Fitting an antibody to a DUF2171 protein

A phenylalanine sits in a loop of our target, a DUF2171 domain-containing protein from Gammaproteobacteria. Its large ring is followed by two glycines and then a strand, so a binder meets an oily side chain and bare backbone side by side.

The target sequence is: MNYIDGQTAMVGDEVLIDGRHKGIVVACIDSGQYTAQYPQSEWAYLVEGTLIDTDFGGLIHYKNSANESIALVKRGVNL

The starting binder is an antibody Fv with a heavy chain (HC) and a light chain (LC): VH: EVTLKESGPALVKPTQTLTLTCTFSGFLDPEIIEQYGWIRQPPGKALEWLANILDGDRKRYNPSLKNRLTISKDTSKNQVVLTMTNMDPVDTATYYCARIFGSYIDVWGQGTMVTVSS VL: DIQMTQSPSSLSASVGDRVTITCLASEDISNKLAWYQQKPGKAPKLLIYAASSLQSGVPSRFSGSGSGTDYTLTISSLQPEDFATYYCQQGLTPNRTFGGGTKVEIK

This is the structural model for those sequences.
Amino acid sequence: MNYIDGQTAMVGDEVLIDGRHKGIVVACIDSGQYTAQYPQSEWAYLVEGTLIDTDFGGLIHYKNSANESIALVKRGVNL
Amino acid sequence: EVTLKESGPALVKPTQTLTLTCTFSGFLDPEIIEQYGWIRQPPGKALEWLANILDGDRKRYNPSLKNRLTISKDTSKNQVVLTMTNMDPVDTATYYCARIFGSYIDVWGQGTMVTVSS
Amino acid sequence: DIQMTQSPSSLSASVGDRVTITCLASEDISNKLAWYQQKPGKAPKLLIYAASSLQSGVPSRFSGSGSGTDYTLTISSLQPEDFATYYCQQGLTPNRTFGGGTKVEIK
């Protein structure tokens, strides 16, 4: 998944969704990046996409092409 | 808004295979990958998750029931189908279709009662 | 699987009472907890997600709290329409599990 500015999503990123909702990227499934709380053994069955822990819906699974509404706010190191 | 409606047989004999169909309708965010699933509730008992599906290859089953369950999705008909083999009277329950949004179930169908008896 | 232990299994209360229901997870679920309300003969309805966030249209007398393994649903002033069964559910893992339910009955 790429953000609206073209940057590639990475685990730990803080994002802004639809210009108003905050989220944290917790897994990048197609690139094999996971966190301790969202391990590959539980989540790799999704095959593709990005898991974002959001303030409006909890954990949401986004498509790899979902870049219209998601902006990078800050790179994180919370793996 | 998403709506869900279950249909299928209300009475099944022991050893028979149950087939339940959930028809979903309404508009969804095209950027979000949605999941559909099935949950059952025996009379007077707790909710039990059965299965969920994104598409044909991305599905997950309750480990205690995995040998008896098959879930499939027909996007052209907006349908999710659950098949459960070798039905037994203990499988008598209300079966709910559900939309899974992230970690949580945000839309439930009305449920369909399935009775397993001779 | 993550086991969810819900208590009490039932309670009797009067209109206007403060009601507290607890849910204990077998391991840390990092606030990935939902509460559902179910009235007799009806499907469950989402009340609370992410441990403490109210679903749209849910009255403010409902609140959720807790962290780690210990979570609580509170109804600050019980209303006649609140007599129902309440379920917690962990959403940390794809194998979602529910608590055993708490039936809230009129006294």
């Amino acid at each position: 998944m790429n953000y609206i500015d073209g940057q590639t999503a990475m685990v730990g990123d803080e994002v802004l969704i639809d210009g108003r909702h905050k989220g944290i990227v917790v897994a990048c499934i197609d690139s094999g990046q996971y966190t301790a709380q969202y391990p590959q053994s539980e989540w790799a069955y999704l095959v593709e996409g990005t898991l974002i822990d959001t303030d409006f819906g909890g954990l949401i699974h986004y498509k790899n092409s979902a870049n219209e509404s998601i902006a990078l706010v800050k790179r994180g190191v919370n793996l | 808004e998403v709506t869900l409606k279950e249909s299928g047989p209300a009475l099944v004999k022991p050893t028979q295979t149950l087939t339940l169909t959930c028809t979903f309708s309404g508009f969804l965010d095209p950027e979000i990958i949605e999941q559909y699933g099935w949950i059952r509730q025996p009379p007077g008992k707790a909710l039990e998750w059965l299965a969920n599906i994104l598409d044909g290859d991305r599905k997950r089953y309750n480990p205690s029931l995995k040998n008896r369950l098959t879930i499939s999705k027909d996007t052209s008909k907006n349908q999710v189908v659950l098949t459960m083999t070798n039905m037994d009277p203990v499988d008598t329950a209300t079966y709910y279709c559900a939309r899974i949004f992230g970690s949580y179930i945000d839309v439930w169908g009305q449920g369909t009662m399935v009775t397993v008896s001779s | 699987d993550i086991q969810m232990t819900q208590s009490p299994s039932s309670l009797s209360a009067s209109v206007g009472d403060r009601v507290t229901i607890t849910c204990l997870a077998s391991e840390d679920i990092s606030n990935k907890l939902a509460w559902y309300q179910q009235k007799p003969g009806k499907a469950p309805k989402l009340l609370i997600y992410a441990a403490s966030s109210l679903q749209s249209g849910v009255p403010s007398r409902f609140s959720g709290s807790g962290s780690g393994t210990d979570y609580t649903l509170t109804i600050s002033s019980l209303q006649p329409e609140d007599f129902a069964t309440y379920y917690c559910q962990q959403g940390l893992t794809p194998n979602r599990t529910f608590g055993g339910g708490t039936k809230v009955e009129i006294k």

All the structures and binding outcomes here come from computation, and none has been measured. Binder residues are marked HC or LC, and target residues have no prefix. Numbering runs sequentially along each chain and follows no antibody scheme. Each step makes replacements in the running best, initially the starting design, and is compared with it.

Step 1 combines HC E31D, HC F101Y, LC Y49F and LC T93R. The result is expected to be a stronger binder. In the first heavy-chain loop, CDR-H1, HC D31 keeps a backbone hydrogen bond with K63 and adds a hydrogen bond to S69. The framework residue LC F49 loses its hydrogen bond to the F56 backbone but still lies against that residue. In CDR-L3, LC R93 reaches P39 and E42, where threonine only grazed the target, while HC Y101 in CDR-H3 loses steady contact with G57 and I60. No single replacement can take the credit, and all four carry forward.

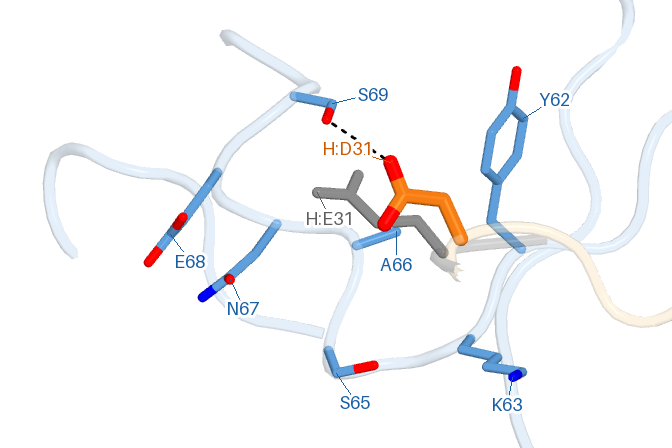
HC E31D near K63, A66 and S69, with the old side chain in gray, the new one in orange and target residues in blue. These views use one predicted model apiece and draw its polar contacts as dashes; the description keeps to bonds found in a majority of the models.

Step 2 tries HC G102W, LC R93F and LC P94I, and a much weaker binder is expected. No reliable bound arrangement emerges, so only the old contacts offer clues. HC G102 lies close to L59 and I60, where tryptophan may not fit, and LC P94 rests against E42, W43 and Y45. Changing either, or disturbing the contact of LC R93 with E42, could be costly.

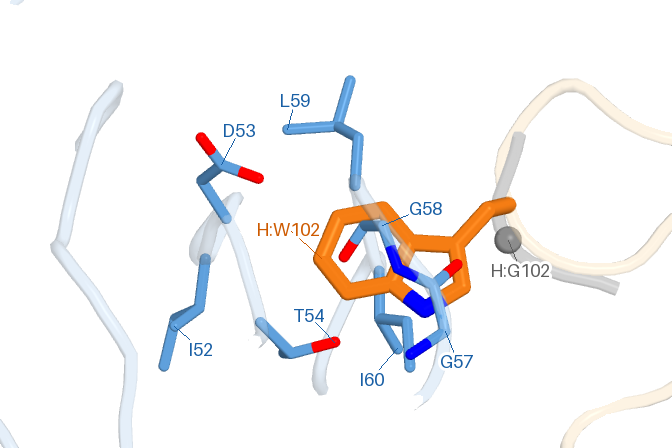
HC G102W, laid onto the earlier design's pose, near G57, G58, L59 and I60.

Step 3 makes one replacement, HC I33D, which is expected to give a much stronger binder. Isoleucine pairs its backbone with H61 and leans on H61, Y62 and K63. Aspartate keeps the backbone pairing, stays against H61 and K63, and adds a side-chain hydrogen bond to H61. A small acid plausibly suits this histidine and lysine better than a hydrocarbon does. Elsewhere, HC L54 gains contact with Y45 and L46, and HC Y101 with F56, although HC R58 loses a salt bridge to E48. This variant becomes the running best.

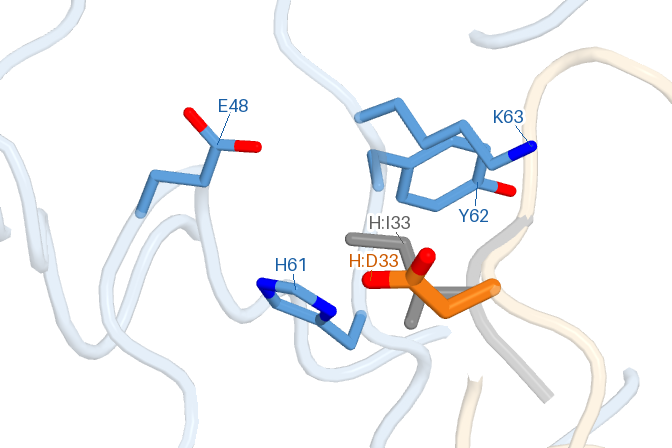
HC I33D beside E48, H61, Y62 and K63.

Step 4 brings together HC S103L, LC K32L and LC R93T. This variant is expected to be a much weaker binder, and its placement on the target is uncertain. In the running best, HC S103 hydrogen bonds to the backbone of G57 and L59, and LC K32 in CDR-L1 forms a salt bridge with D53. Leucine supplies neither a hydroxyl nor a charge, which may explain the drop. LC R93 has little contact to lose.

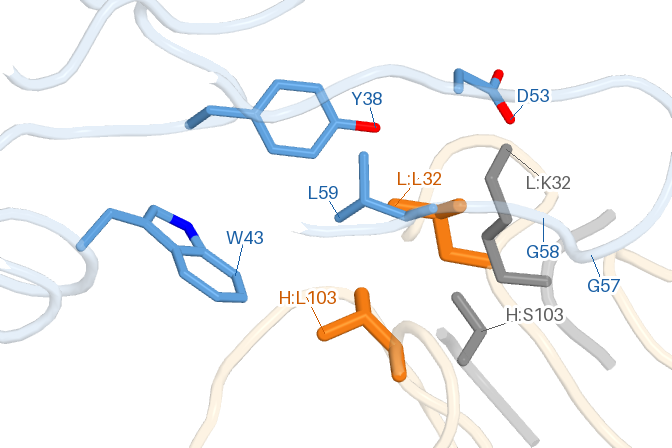
HC S103L and LC K32L near D53, G57, G58 and L59.

Step 5 introduces HC D33S, LC S30G, LC K32N and LC R93G. The expectation is a far weaker binder, with no dependable complex to inspect. The replacements remove the acid beside H61, the hydroxyl that bonds to Q37 and the positive charge paired with D53. Any of these losses could contribute.

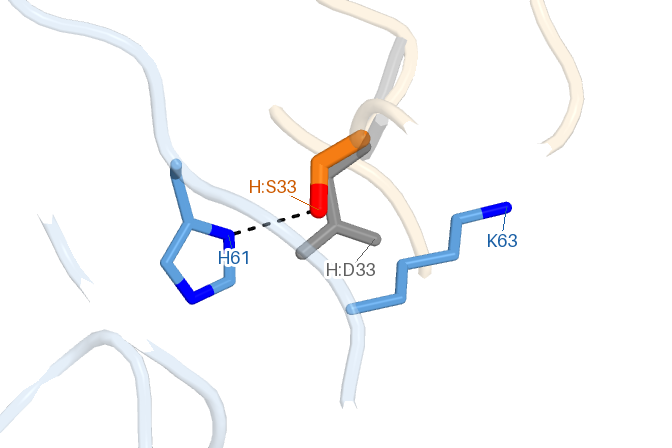
HC D33S next to H61 and K63.

Step 6 tests HC P30Q, HC R60E, LC F49I and LC R93L, which together are expected to make a much weaker binder. HC R60, in CDR-H2, holds the helical residue E42 through a salt bridge and a hydrogen bond to its backbone. Glutamate keeps only the contact with Y45 and brings a negative charge toward an acid. That reversal is the likeliest cause, since HC Q30 stays peripheral, LC I49 still meets F56 and LC L93 rests on E42.

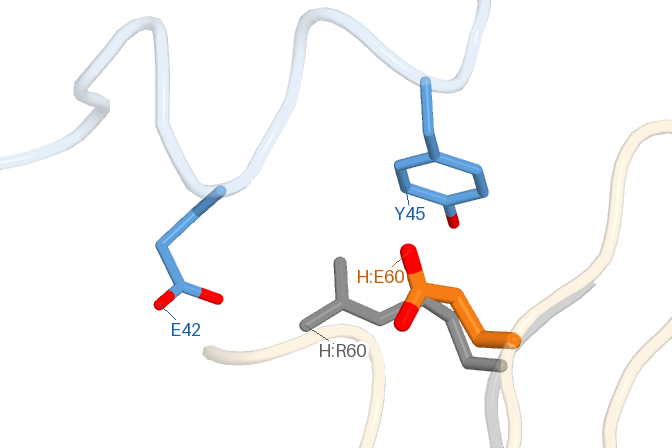
HC R60E with E42 and Y45.

Step 7 is HC S103T alone, and it is expected to yield a weaker binder. Serine pairs its backbone with G57 and offers its hydroxyl to the L59 backbone. Threonine instead presses against L59 and pairs backbones with it, while nearby HC Y101 loses contact with G57. The extra methyl group may be awkward where the two chains run so close.

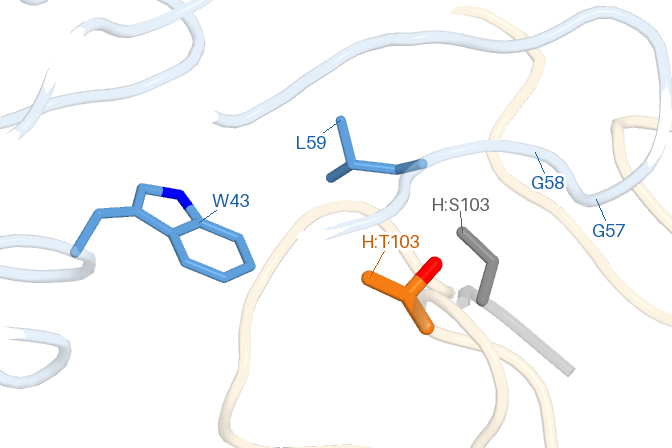
HC S103T near W43, G57, G58 and L59.

Step 8 applies HC D33I, HC Y101R and LC K32L. A much weaker binder is expected. HC I33 keeps the backbone pairing with H61 but cannot make the side-chain hydrogen bond. HC R101 leaves the surface of F56, G57 and I60 that tyrosine covers, and LC L32 trades the D53 salt bridge for contact with Y38. Undoing step 3 probably accounts for part of the loss.

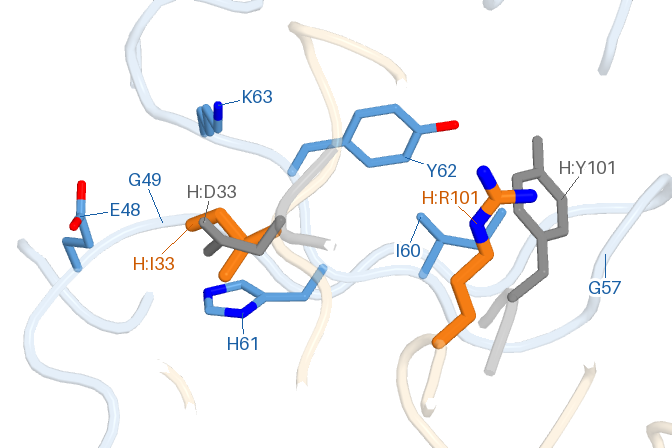
HC D33I and HC Y101R around G57, I60, H61 and K63.

Step 9 groups HC D31N, HC R58Q, HC Y101Q and HC S103T, giving what is expected to be a weaker binder. HC N31 preserves the bonds to K63 and S69, and HC Q58 in CDR-H2 preserves the bond to the L46 backbone. The larger changes are in CDR-H3, where HC Q101 only brushes F56 and G57, and HC T103 touches L59 without serine's hydrogen bonds. These two are the more plausible culprits, especially given step 7.

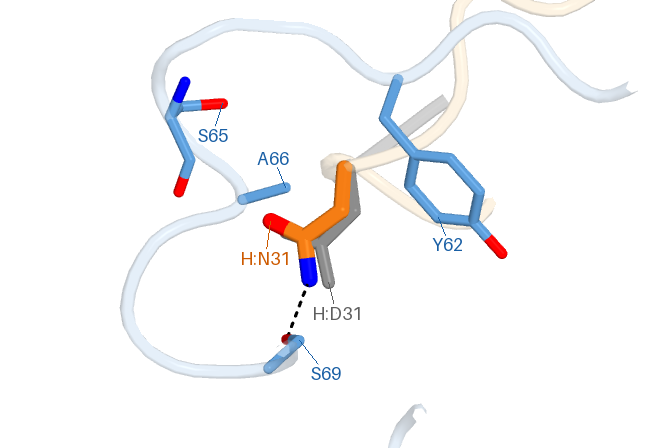
HC D31N beside Y62, S65, A66 and S69.

Step 10 makes HC D31E, HC R58Q and LC F49W. The combination is expected to be a stronger binder. HC E31 keeps A66 and S69 but gives up contact with Y62 and the backbone bond with K63. HC Q58 holds Y45 and L46 as arginine does, while letting go of V47. LC W49 lies against F56, perhaps benefiting from its broader ring, but the contacts do not clearly explain the gain. All three replacements enter the running best.

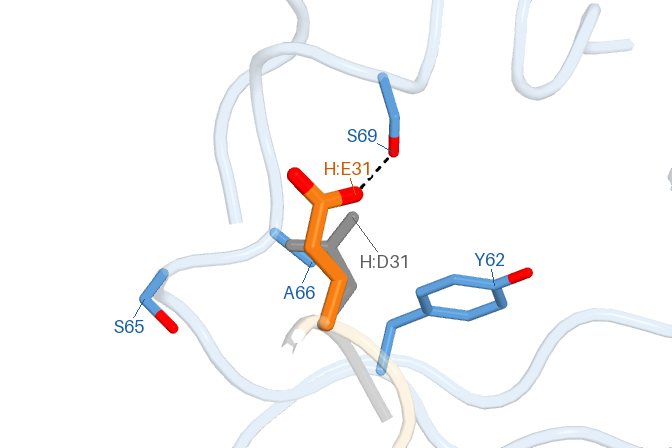
HC D31E near Y62, S65, A66 and S69.

With HC R60G, HC Y104K, LC L92I and LC R93K, step 11 is expected to produce a far weaker binder. HC G60 loses both of arginine's bonds to E42, and HC K104 in CDR-H3 gives up the ring that lies over G57 and G58. LC I92 keeps Y38 and adds Q37, and LC K93 forms its own salt bridge with E42. Those additions apparently cannot offset the losses.

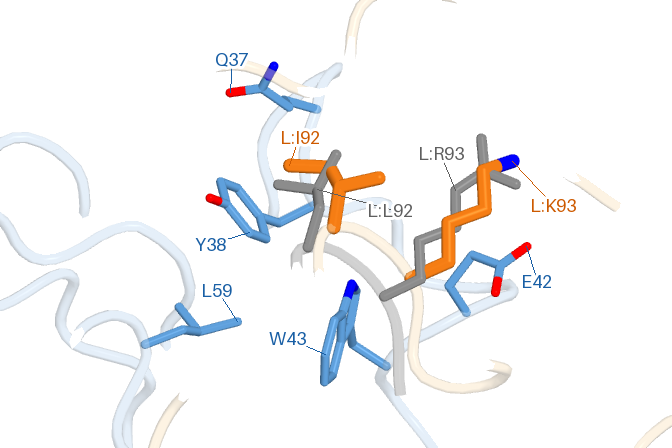
LC L92I and LC R93K among Q37, Y38, E42 and W43.

Step 12 puts in HC E31N, HC S103T and LC K32L, and the variant is expected to be a much weaker binder. HC N31 regains the backbone bond with K63. HC T103 keeps serine's hydrogen bonds this time, so threonine does not always break them. LC L32 still touches G58 and L59 but cannot pair with D53, making the missing salt bridge the clearest suspect, though it is not tested alone.

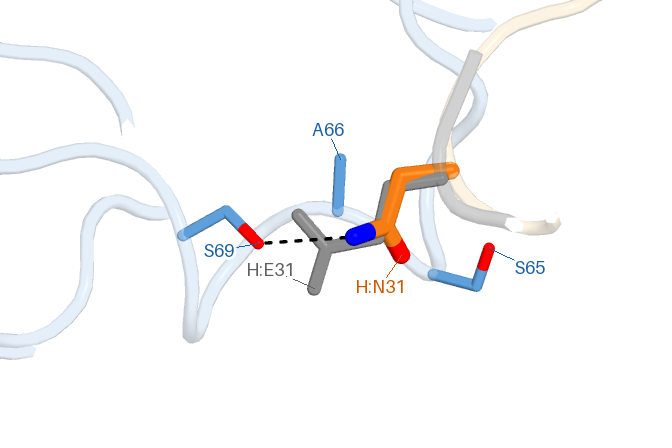
HC E31N next to S65, A66 and S69.

Step 13 uses HC E31Q, HC D33T and HC Y104M. Here a much weaker binder is expected. HC Q31 keeps S69 but loses A66, and HC M104 makes only glancing contact with G57. The bond from LC S30 to Q37 also disappears. HC T33 still hydrogen bonds to H61 but no longer rests against K63, so aspartate may offer more than that one bond.

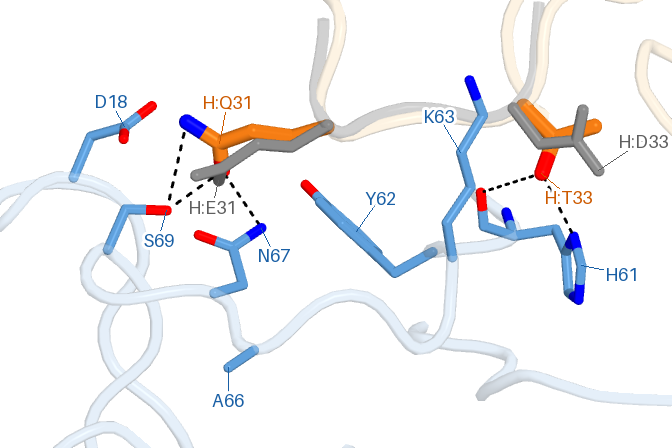
HC E31Q and HC D33T near D18, H61, K63 and S69.

Step 14 combines HC E31H, HC I32F, HC R60Y and HC Y101G, for what is expected to be a far weaker binder. Contacts thin out at each position. HC H31 has no stable partner, HC F32 keeps I60 but loses Y62, and HC Y60 meets Y45 without holding E42. HC G101 has no side chain to cover F56 and I60. The cost may well be shared.

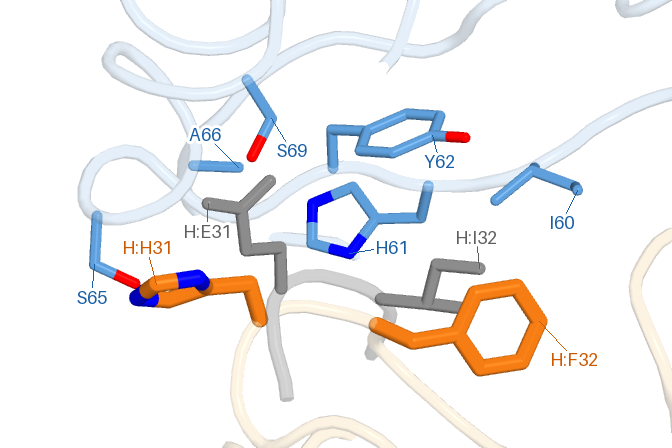
HC E31H and HC I32F beside I60, Y62, A66 and S69.

Step 15 tries HC D33L, HC Y101N, HC Y104N and LC R93G. This set is expected to make a much weaker binder. Like isoleucine, HC L33 touches H61 and K63 without a side-chain hydrogen bond, and HC D55 loses its salt bridge to K63. HC N101 bonds to the G57 backbone, but the packing of both tyrosines is gone, as is the contact of LC R93 with E42. One new hydrogen bond seems a poor exchange for all that.

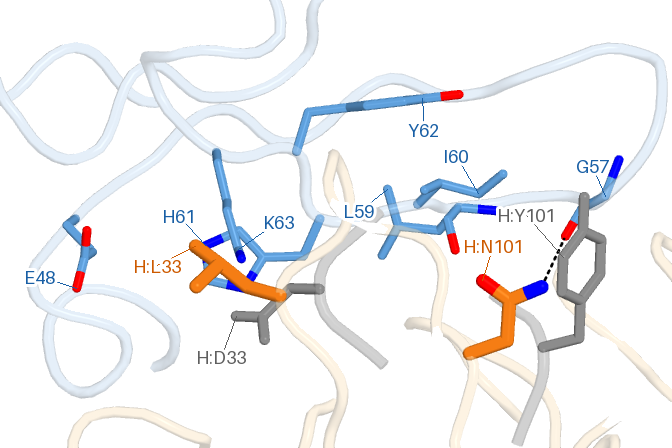
HC D33L and HC Y101N around G57, I60, H61 and K63.

The best design overall is the one from step 10, which is expected to be a much stronger binder than the start. It carries HC I33D, HC R58Q, HC F101Y, LC Y49W and LC T93R, with HC E31 back to its starting identity.

Its sequence is: VH: EVTLKESGPALVKPTQTLTLTCTFSGFLDPEIDEQYGWIRQPPGKALEWLANILDGDQKRYNPSLKNRLTISKDTSKNQVVLTMTNMDPVDTATYYCARIYGSYIDVWGQGTMVTVSS VL: DIQMTQSPSSLSASVGDRVTITCLASEDISNKLAWYQQKPGKAPKLLIWAASSLQSGVPSRFSGSGSGTDYTLTISSLQPEDFATYYCQQGLRPNRTFGGGTKVEIK

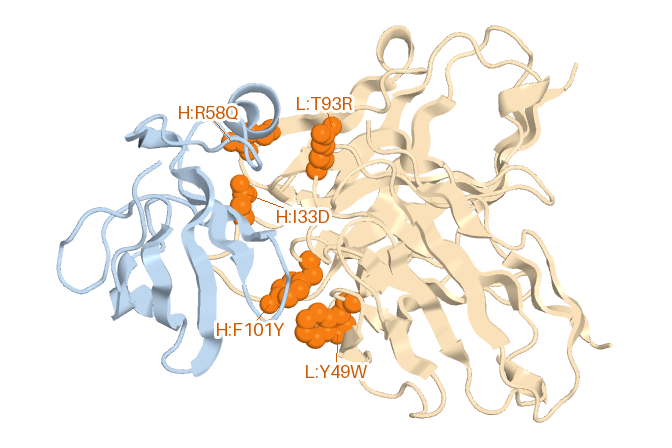
The final complex, with the target in pale blue, the binder in pale orange and side chains that differ from the start as orange spheres.

The predictions favor a binder that follows the target's backbone from G57 to H61 with small polar residues. The firmest evidence comes from single replacements: HC D33 outranks isoleucine beside H61 and K63, and HC S103 outranks threonine beside L59.

The other preferences are inferred from grouped replacements and modelled contacts. They point to positive charges at HC R60 for E42 and LC K32 for D53, and to aromatic rings at HC Y101, HC Y104 and LC W49 around F56 and the glycines. HC I32 supplies nonpolar contact with the strand, as HC L54 and LC P94 do with the helix. HC positions 31 and 58 appear more tolerant, accepting either acid at the former and arginine or glutamine at the latter.

The predictions argue against hydrophobic residues at HC 33, extra bulk at HC 102 or HC 103, removing the CDR-H3 rings, and taking away the positive charge at HC 60 or LC 32.